Scientist: The target is a DUF6876 domain-containing protein from Xanthocytophaga.

Target sequence: MIASSMNESSSNGSSNRIPNLNQQLAHFTGSEYYYRHMLSRLYYTEGVQYLAQTYRCYWLLDKILIEAALNKNLLKEDFQVWKLTWLREDVFELHCLDGNDRELFKEVIPYSDFVADHLTLWFSDGVLLLPTEY

Starting nanobody, numbered sequentially along the chain: QVQLQESGGGLVQAGGSLRLSCKASGITVSNYAMTWYRQAPGKERELVALITTDGYIATVDSVKGRFTISRDNVQNTVYLEMNNLKPEDTAVYYCNAVNMARELEYWGQGTQVTVSS

The predicted pose of the binder on its target:
């Protein structure tokens, strides 16, 4: 049956996850336009807008930018490293570090259909951006 | 047209409580992220609490545990319960509604909260 060739190892057939989404986004090397995030009033780049639209993760922008606007441990940090990491099944961990790997925030995301195992974003001077757009 | 009407502000002694209401017309509050902002004299407007369409709630740390946002879809109204009020909470409080997918944003006129020591 020809249909089985598209998924020839159905018992091993978890091949649709992206190990590191940043590699798919590496062509974004800067941004000419900055989008205003309406809930937090902070900003994000063209590359982050593409990410949110293409991979349907505006919820992630909301969570990061709302925390950046409201959390006292984050308010005074001009540079933040945000990592979304797959743990198991539909469960993810959202982690924020400063520029010296000190943990500022951690939260388990109990359900997401996000397709990648790893994504790193930076927040610098009120702007959420891809590391390659720095 | 769309209107957000705040009510429930006033003068209260420190340690007291108020409940602010934001009644919406022209929109359905369950389709919008609903936010309370406040602005003290000489300061920039700051986000106090929000509730998203999916029910995610966030509050600024300075009011966490004292202020609670909630939404009543039947009354088409958003509330801010404010307990253990402090003089630092004195501000004009504004209701805000955002639908990010449609790029729509609406503001109320604001209601004054004054907390006396």
């Amino acid at each position: 049956m020809i249909a089985s060739s598209m998924n020839e190892s159905s018992s091993n057939g978890s091949s649709n996850r992206i190990p590191n989404l940043n590699q798919q986004l590496a062509h974004f090397t800067g941004s000419e336009y900055y989008y205003r995030h309406m809930l937090s009033r902070l900003y994000y780049t063209e590359g982050v807008q593409y990410l949110a639209q293409t991979y349907r993760c505006y919820w992630l922008l909301d969570k990061i930018l709302i925390e950046a606007a409201l959390n006292k441990n984050l308010l005074k940090e001009d540079f933040q490293v945000w990592k979304l990491t797959w743990l198991r099944e539909d469960v993810f961990e959202l982690h924020c570090l400063d520029g010296n790997d000190r943990e500022l925030f951690k939260e388990v995301i109990p359900y997401s259909d996000f397709v990648a195992d790893h994504l790193t974003l930076w927040f610098s001077d009120g702007v959420l951006l891809l590391p390659t757009e720095y | 047209q769309v209107q957000l009407q705040e009510s429930g502000g006033g003068l209260v002694q420190a340690g007291g409580s108020l409940r602010l209401s934001c009644k919406a017309s022209g929109i359905t509050v369950s389709n919008y992220a609903m936010t309370w902002y406040r602005q003290a004299p000489g300061k920039e407007r700051e986000l106090v609490a929000l509730i998203t369409t999916d029910g995610y709630i966030a509050t600024v740390d300075s009011v966490k545990g004292r202020f609670t946002i909630s939404r009543d879809n039947v009354q088409n109204t958003v509330y801010l319960e404010m307990n253990n009020l402090k003089p630092e909470d004195t501000a004009v409080y504004y209701c805000n509604a955002v639908n990010m997918a449609r790029e729509l944003e609406y503001w109320g006129q604001g209601t004054q909260v004054t907390v006396s020591s």

All structures and binding outcomes here come from computation, not measurement.

Does L104V in the binder's CDR3 confer improved recognition of the target?

Colleague: No, predicted recognition is about the same. Leucine only grazes the target's M38, as does valine, so there seems little to gain or lose. Binder D61 picks up a contact with target N71, to no evident benefit. We keep the starting design.

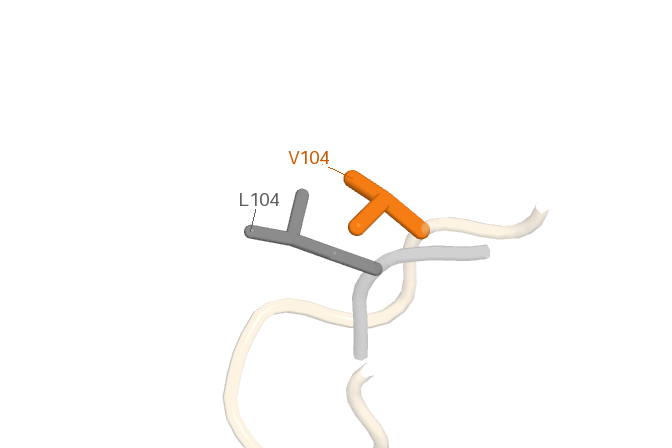
Close-up of L104V, with the old side chain gray and the new one orange; target residues, blue in these views, are too distant to be drawn here. In every panel, a dashed line is a polar contact in that particular model; the text goes by what most predictions agree on, which may be fewer bonds.

Scientist: Are M100T and E103Q together, both in CDR3, likely to strengthen binding?

Colleague: Yes, the predicted gain is large. M100 lay against the target's H37 and L39, whereas the shorter, polar threonine meets its Y58 and hydrogen-bonds to its D62. Glutamine at 103 settles against target M38, which glutamate hardly reached. Binder Y56 and A101 gain contacts with target E67 and Y58, while framework Y37, V60 and D61 lose some. This mutant can't divide the credit between the substitutions, but it becomes the best design so far.

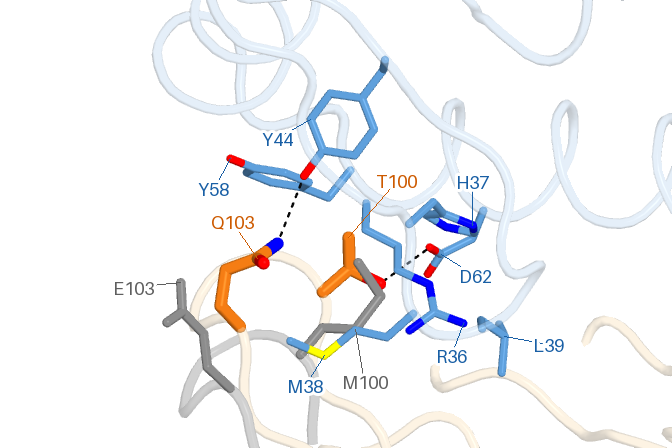
M100T and E103Q, with target residues including H37, M38, L39, Y58 and D62.

Scientist: Does binding get worse or better with A101S, in the same loop?

Colleague: Worse, most likely. Both alanine and serine rest on the target's Y58, so the contacts don't explain it. Perhaps a polar hydroxyl suits that aromatic ring less well than a plain methyl. Alanine stays.

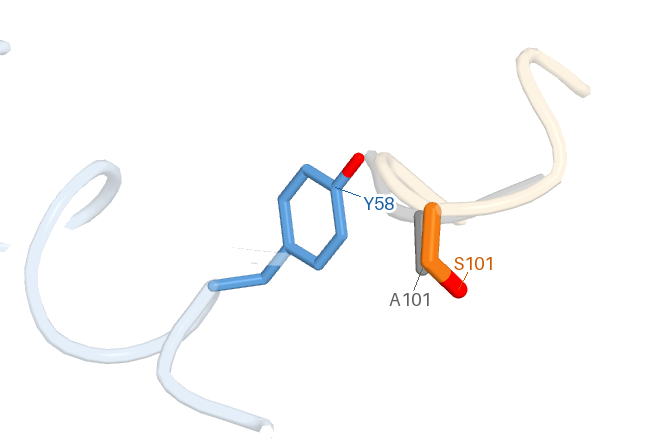
A101S beside target Y58.

Scientist: Does A101P make this a weaker binder?

Colleague: No, a stronger one in the predictions, and it is now the best design so far. Proline keeps the contact with target Y58, although binder T100 loses its hydrogen bond to target D62. Proline's nonpolar ring often sits well against aromatics and restricts the backbone, and either property could help here.

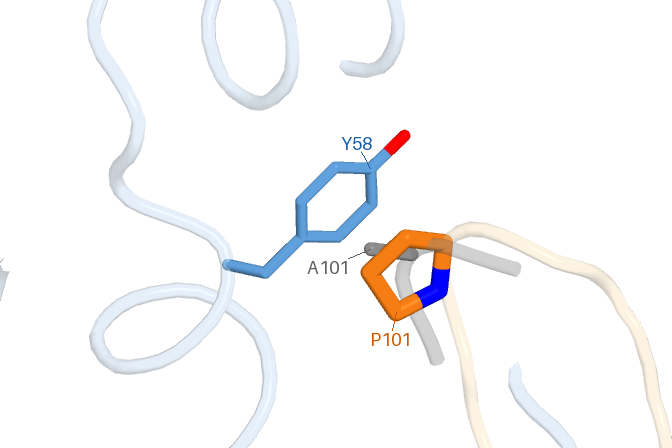
A101P beside target Y58.

Scientist: Is complex formation favoured or disfavoured by D54F in CDR2 with V98W in CDR3?

Colleague: Strongly disfavoured, by prediction. Position 54 trades the target's M1 for its W59, and tryptophan at 98 touches target M38 and L39, as valine did. Binder T100 regains its bond to target D62, but Q103 comes off target M38 and E105 loses its salt bridge to target R41. Tryptophan may crowd the loop, though phenylalanine could also be responsible. Neither is kept.

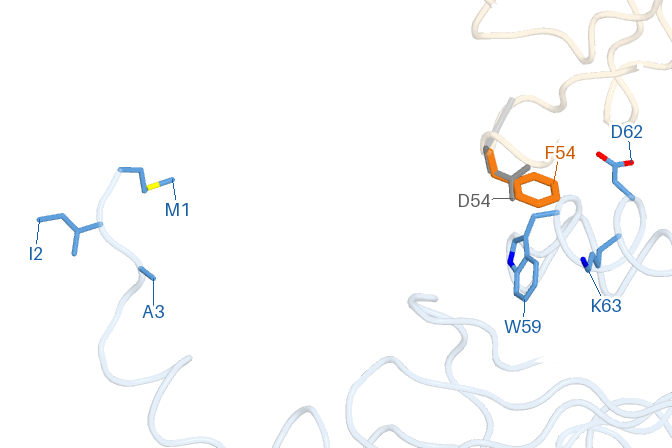
D54F, with target residues including M1, W59, D62 and K63.

Scientist: Does N31D in CDR1 cost us anything in binding?

Colleague: No, binding is expected to hold about level. Neither asparagine nor aspartate makes lasting contact with the target, which probably explains why the added charge matters so little. We stay with N31.

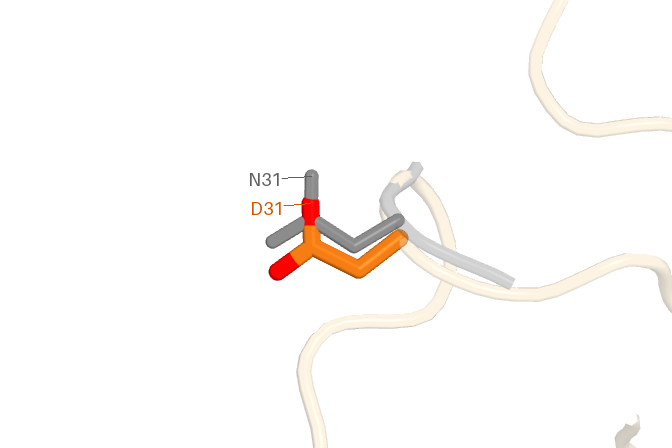
N31D, with no target residue near enough to be drawn.

Scientist: Does L104V improve recognition now that CDR3 carries T100, P101 and Q103?

Colleague: No, computed recognition is essentially unaffected. Either side chain just brushes target M38. Binder L50 replaces V98 against target L39, and Q103 gains a hydrogen bond to target Y44, but these shifts bring no net advantage. Leucine stays.

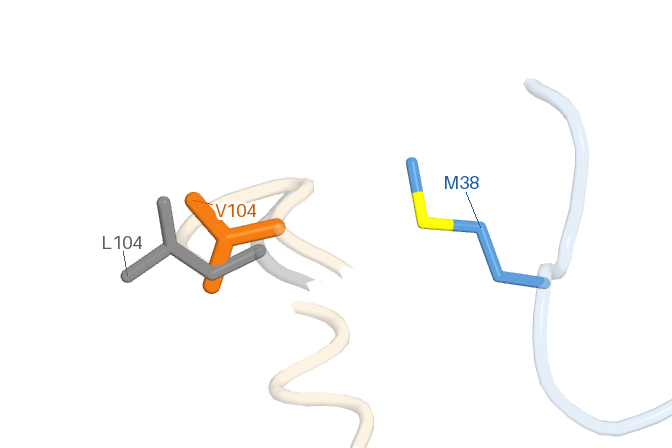
L104V beside target M38.

Scientist: Is Y56I in CDR2 likely to strengthen binding?

Colleague: No, it's probably neutral. Tyrosine lies along a target helix, touching K63 and I66 and hydrogen-bonding to E67. Isoleucine, shorter and without a hydroxyl, keeps only K63. Binder V98 also leaves target L39, and D54 approaches the like-charged target D62. New packing by binder L50 on target L39 and T100 on target Y44 may compensate. We retain tyrosine.

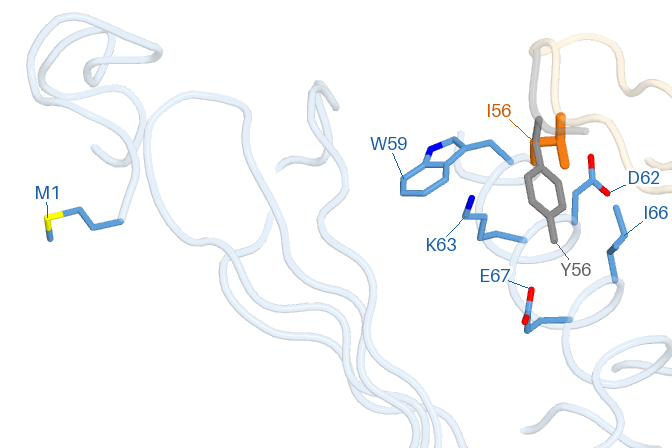
Y56I, with target residues including K63, I66 and E67.

Scientist: Does binding get worse or better with D54S in CDR2 plus Q103P in CDR3?

Colleague: Much worse, most likely. Serine gives up aspartate's contact with target M1, and proline scarcely reaches target M38, where glutamine packed. Binder E105 moves onto M38, but T100 comes away from target Y58. Proline may distort this part of the loop, though the two effects can't be separated. Both substitutions are dropped.

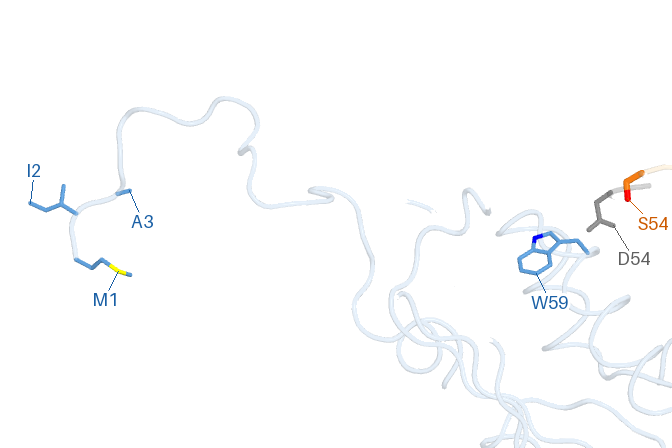
D54S, with target M1, I2, A3 and W59.

Scientist: Does Q103E alone, restoring the original residue, make this a weaker binder?

Colleague: Yes, far weaker in the model. Glutamine's packing against target M38 dwindles to a glancing touch. The side chains are nearly the same size, so I infer that a neutral amide fits beside methionine better than a carboxylate, which is costly to strip of water. That suggests E103Q contributed to the earlier paired gain. Glutamine stays.

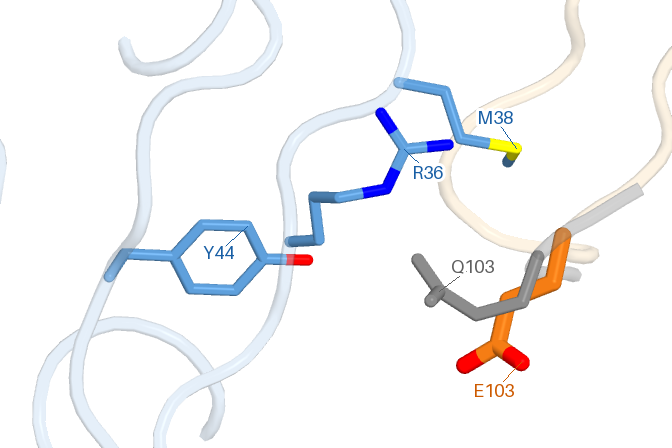
Q103E, with target R36, M38 and Y44.

Scientist: Is complex formation favoured or disfavoured by T35S in CDR1 with V98L in CDR3?

Colleague: The prediction is heavily disfavoured. Serine loses threonine's faint contact with target L39, while leucine still meets target M38 and L39. The binder shifts position: framework V60 and D61 engage target L70 and N71, but T100 and P101 both leave target Y58, and Y56 loses its bond to target E67. Extra bulk at 98 could be the cause, but T35S can't be excluded. Neither is carried forward.

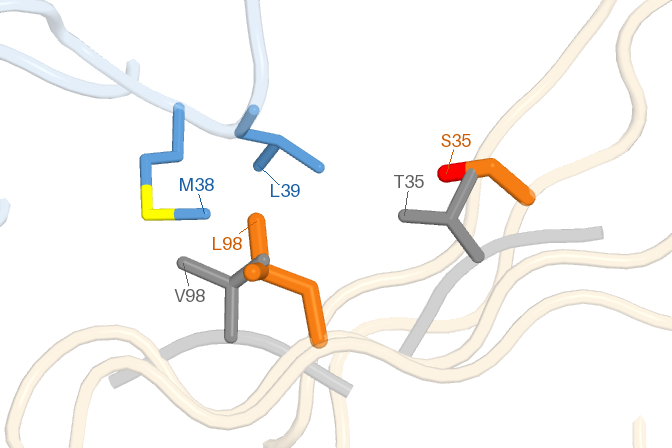
V98L and T35S, with target M38 and L39.

Scientist: Does P101R in CDR3 cost us anything?

Colleague: Yes, a great deal of predicted binding. Arginine still lies against target Y58, so contacts alone give no explanation. With serine also faring poorly, this position seems to prefer a compact, nonpolar residue, and arginine is long, flexible and charged. Proline stays.

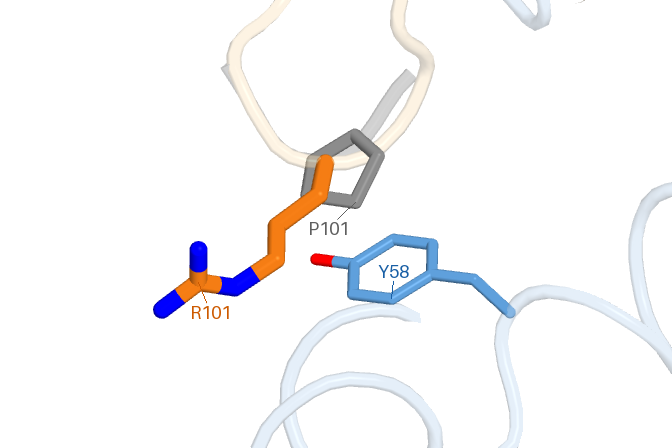
P101R beside target Y58.

Scientist: Do L50R and D54T, both in CDR2, improve recognition?

Colleague: No, predicted recognition worsens sharply. Leucine packed against target I66 and aspartate against target M1, but this mutant has no reliable modelled placement, so I can't describe new contacts. A charge facing the hydrophobic I66 is a plausible problem, though D54T may contribute. The best design so far is unchanged.

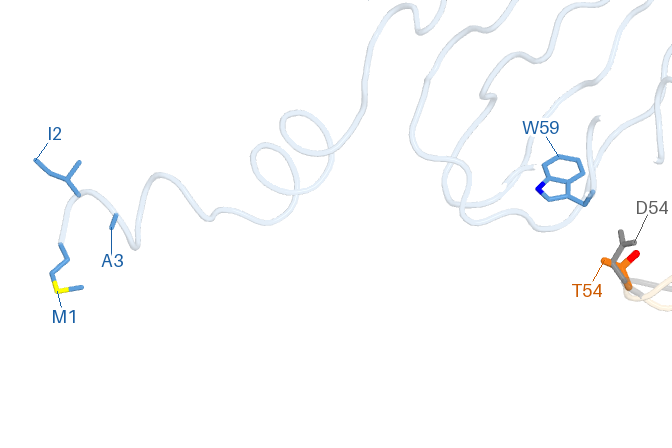
D54T, with target M1, I2, A3 and W59.

Scientist: Is A33G in CDR1 likely to strengthen binding?

Colleague: Yes, likely, and it becomes the best design so far. Alanine pressed on target L39, which glycine only skims, but other binder residues gain. T52 meets target D62, T100 meets target Y44, and Q103 hydrogen-bonds to the backbone of target R36. Removing the methyl may let the surrounding loops settle more closely.

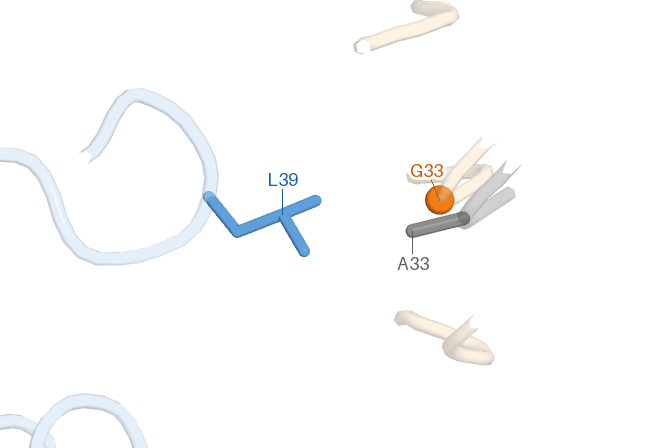
A33G beside target L39.

Scientist: Does binding get worse or better with Q103G in CDR3?

Colleague: Worse, most likely. Glycine has no side-chain amide to bond with the backbone of target R36, and it makes only slight contact with target M38. This position appears to need both glutamine's reach and its neutral polar tip, so we keep it.

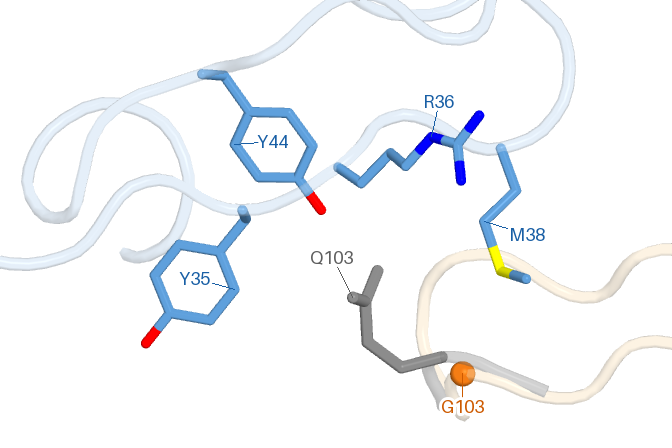
Q103G, with target Y35, R36, M38 and Y44.

Scientist: Does G33D in CDR1 make this a weaker binder?

Colleague: Yes, it is predicted to be weaker. Aspartate restores packing on target L39 but puts a negative charge near target D62. Binder T52 loses its contact with D62, and Y56 its hydrogen bond to target E67. Repulsion and the added bulk probably both count against it, so glycine stays.

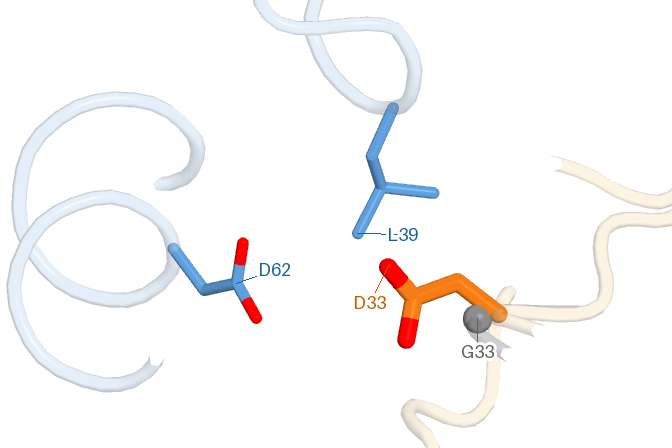
G33D, with target L39 and D62.

Scientist: Which design is best overall?

Colleague: The one carrying A33G, M100T, A101P and E103Q. Its interface is confidently modelled, and its predicted binding is far better than the starting design's.

Final sequence: QVQLQESGGGLVQAGGSLRLSCKASGITVSNYGMTWYRQAPGKERELVALITTDGYIATVDSVKGRFTISRDNVQNTVYLEMNNLKPEDTAVYYCNAVNTPRQLEYWGQGTQVTVSS

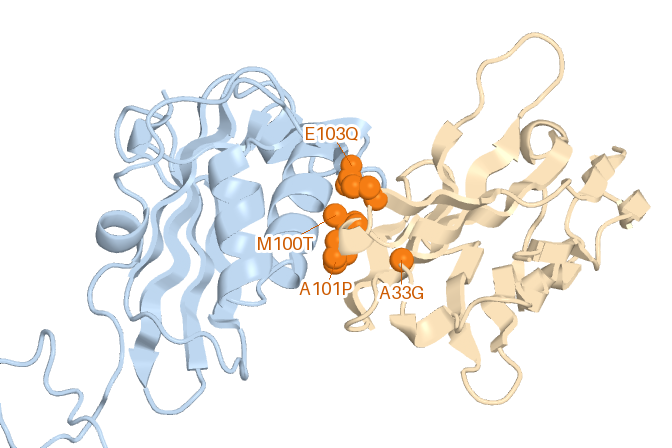
The whole final complex, with the target pale blue, the binder pale orange and the side chains that differ from the start as orange spheres.

Scientist: So what does this target want from a binder?

Colleague: The predictions favour a CDR3 fitted closely around the target's R36 to L39, Y44 and Y58. That means a compact, nonpolar proline at 101 against Y58 and a neutral glutamine at 103 reaching the R36 backbone. Binder T100 sits against target H37, Y44 and Y58, though its benefit is never isolated, and V98 covers target M38 and L39. At 33, glycine is favoured, apparently for the room it leaves.

Around these, the binder's hydrophobic L50 meets target I66, T52 meets target L39 and D62, and Y56 lies along the helix, where isoleucine does about as well. Binder E105 and Y37 hold target R41, and binder D61 pairs with target K72. Positions 31 and 104 tolerate the conservative substitutions tried.

The predictions argue against serine or arginine at 101, glutamate or glycine at 103, and aspartate at 33. Larger residues at 98, arginine at 50, proline at 103, serine at 35 and replacements for D54 also call for caution, but they appear only in paired substitutions, so their individual effects remain uncertain.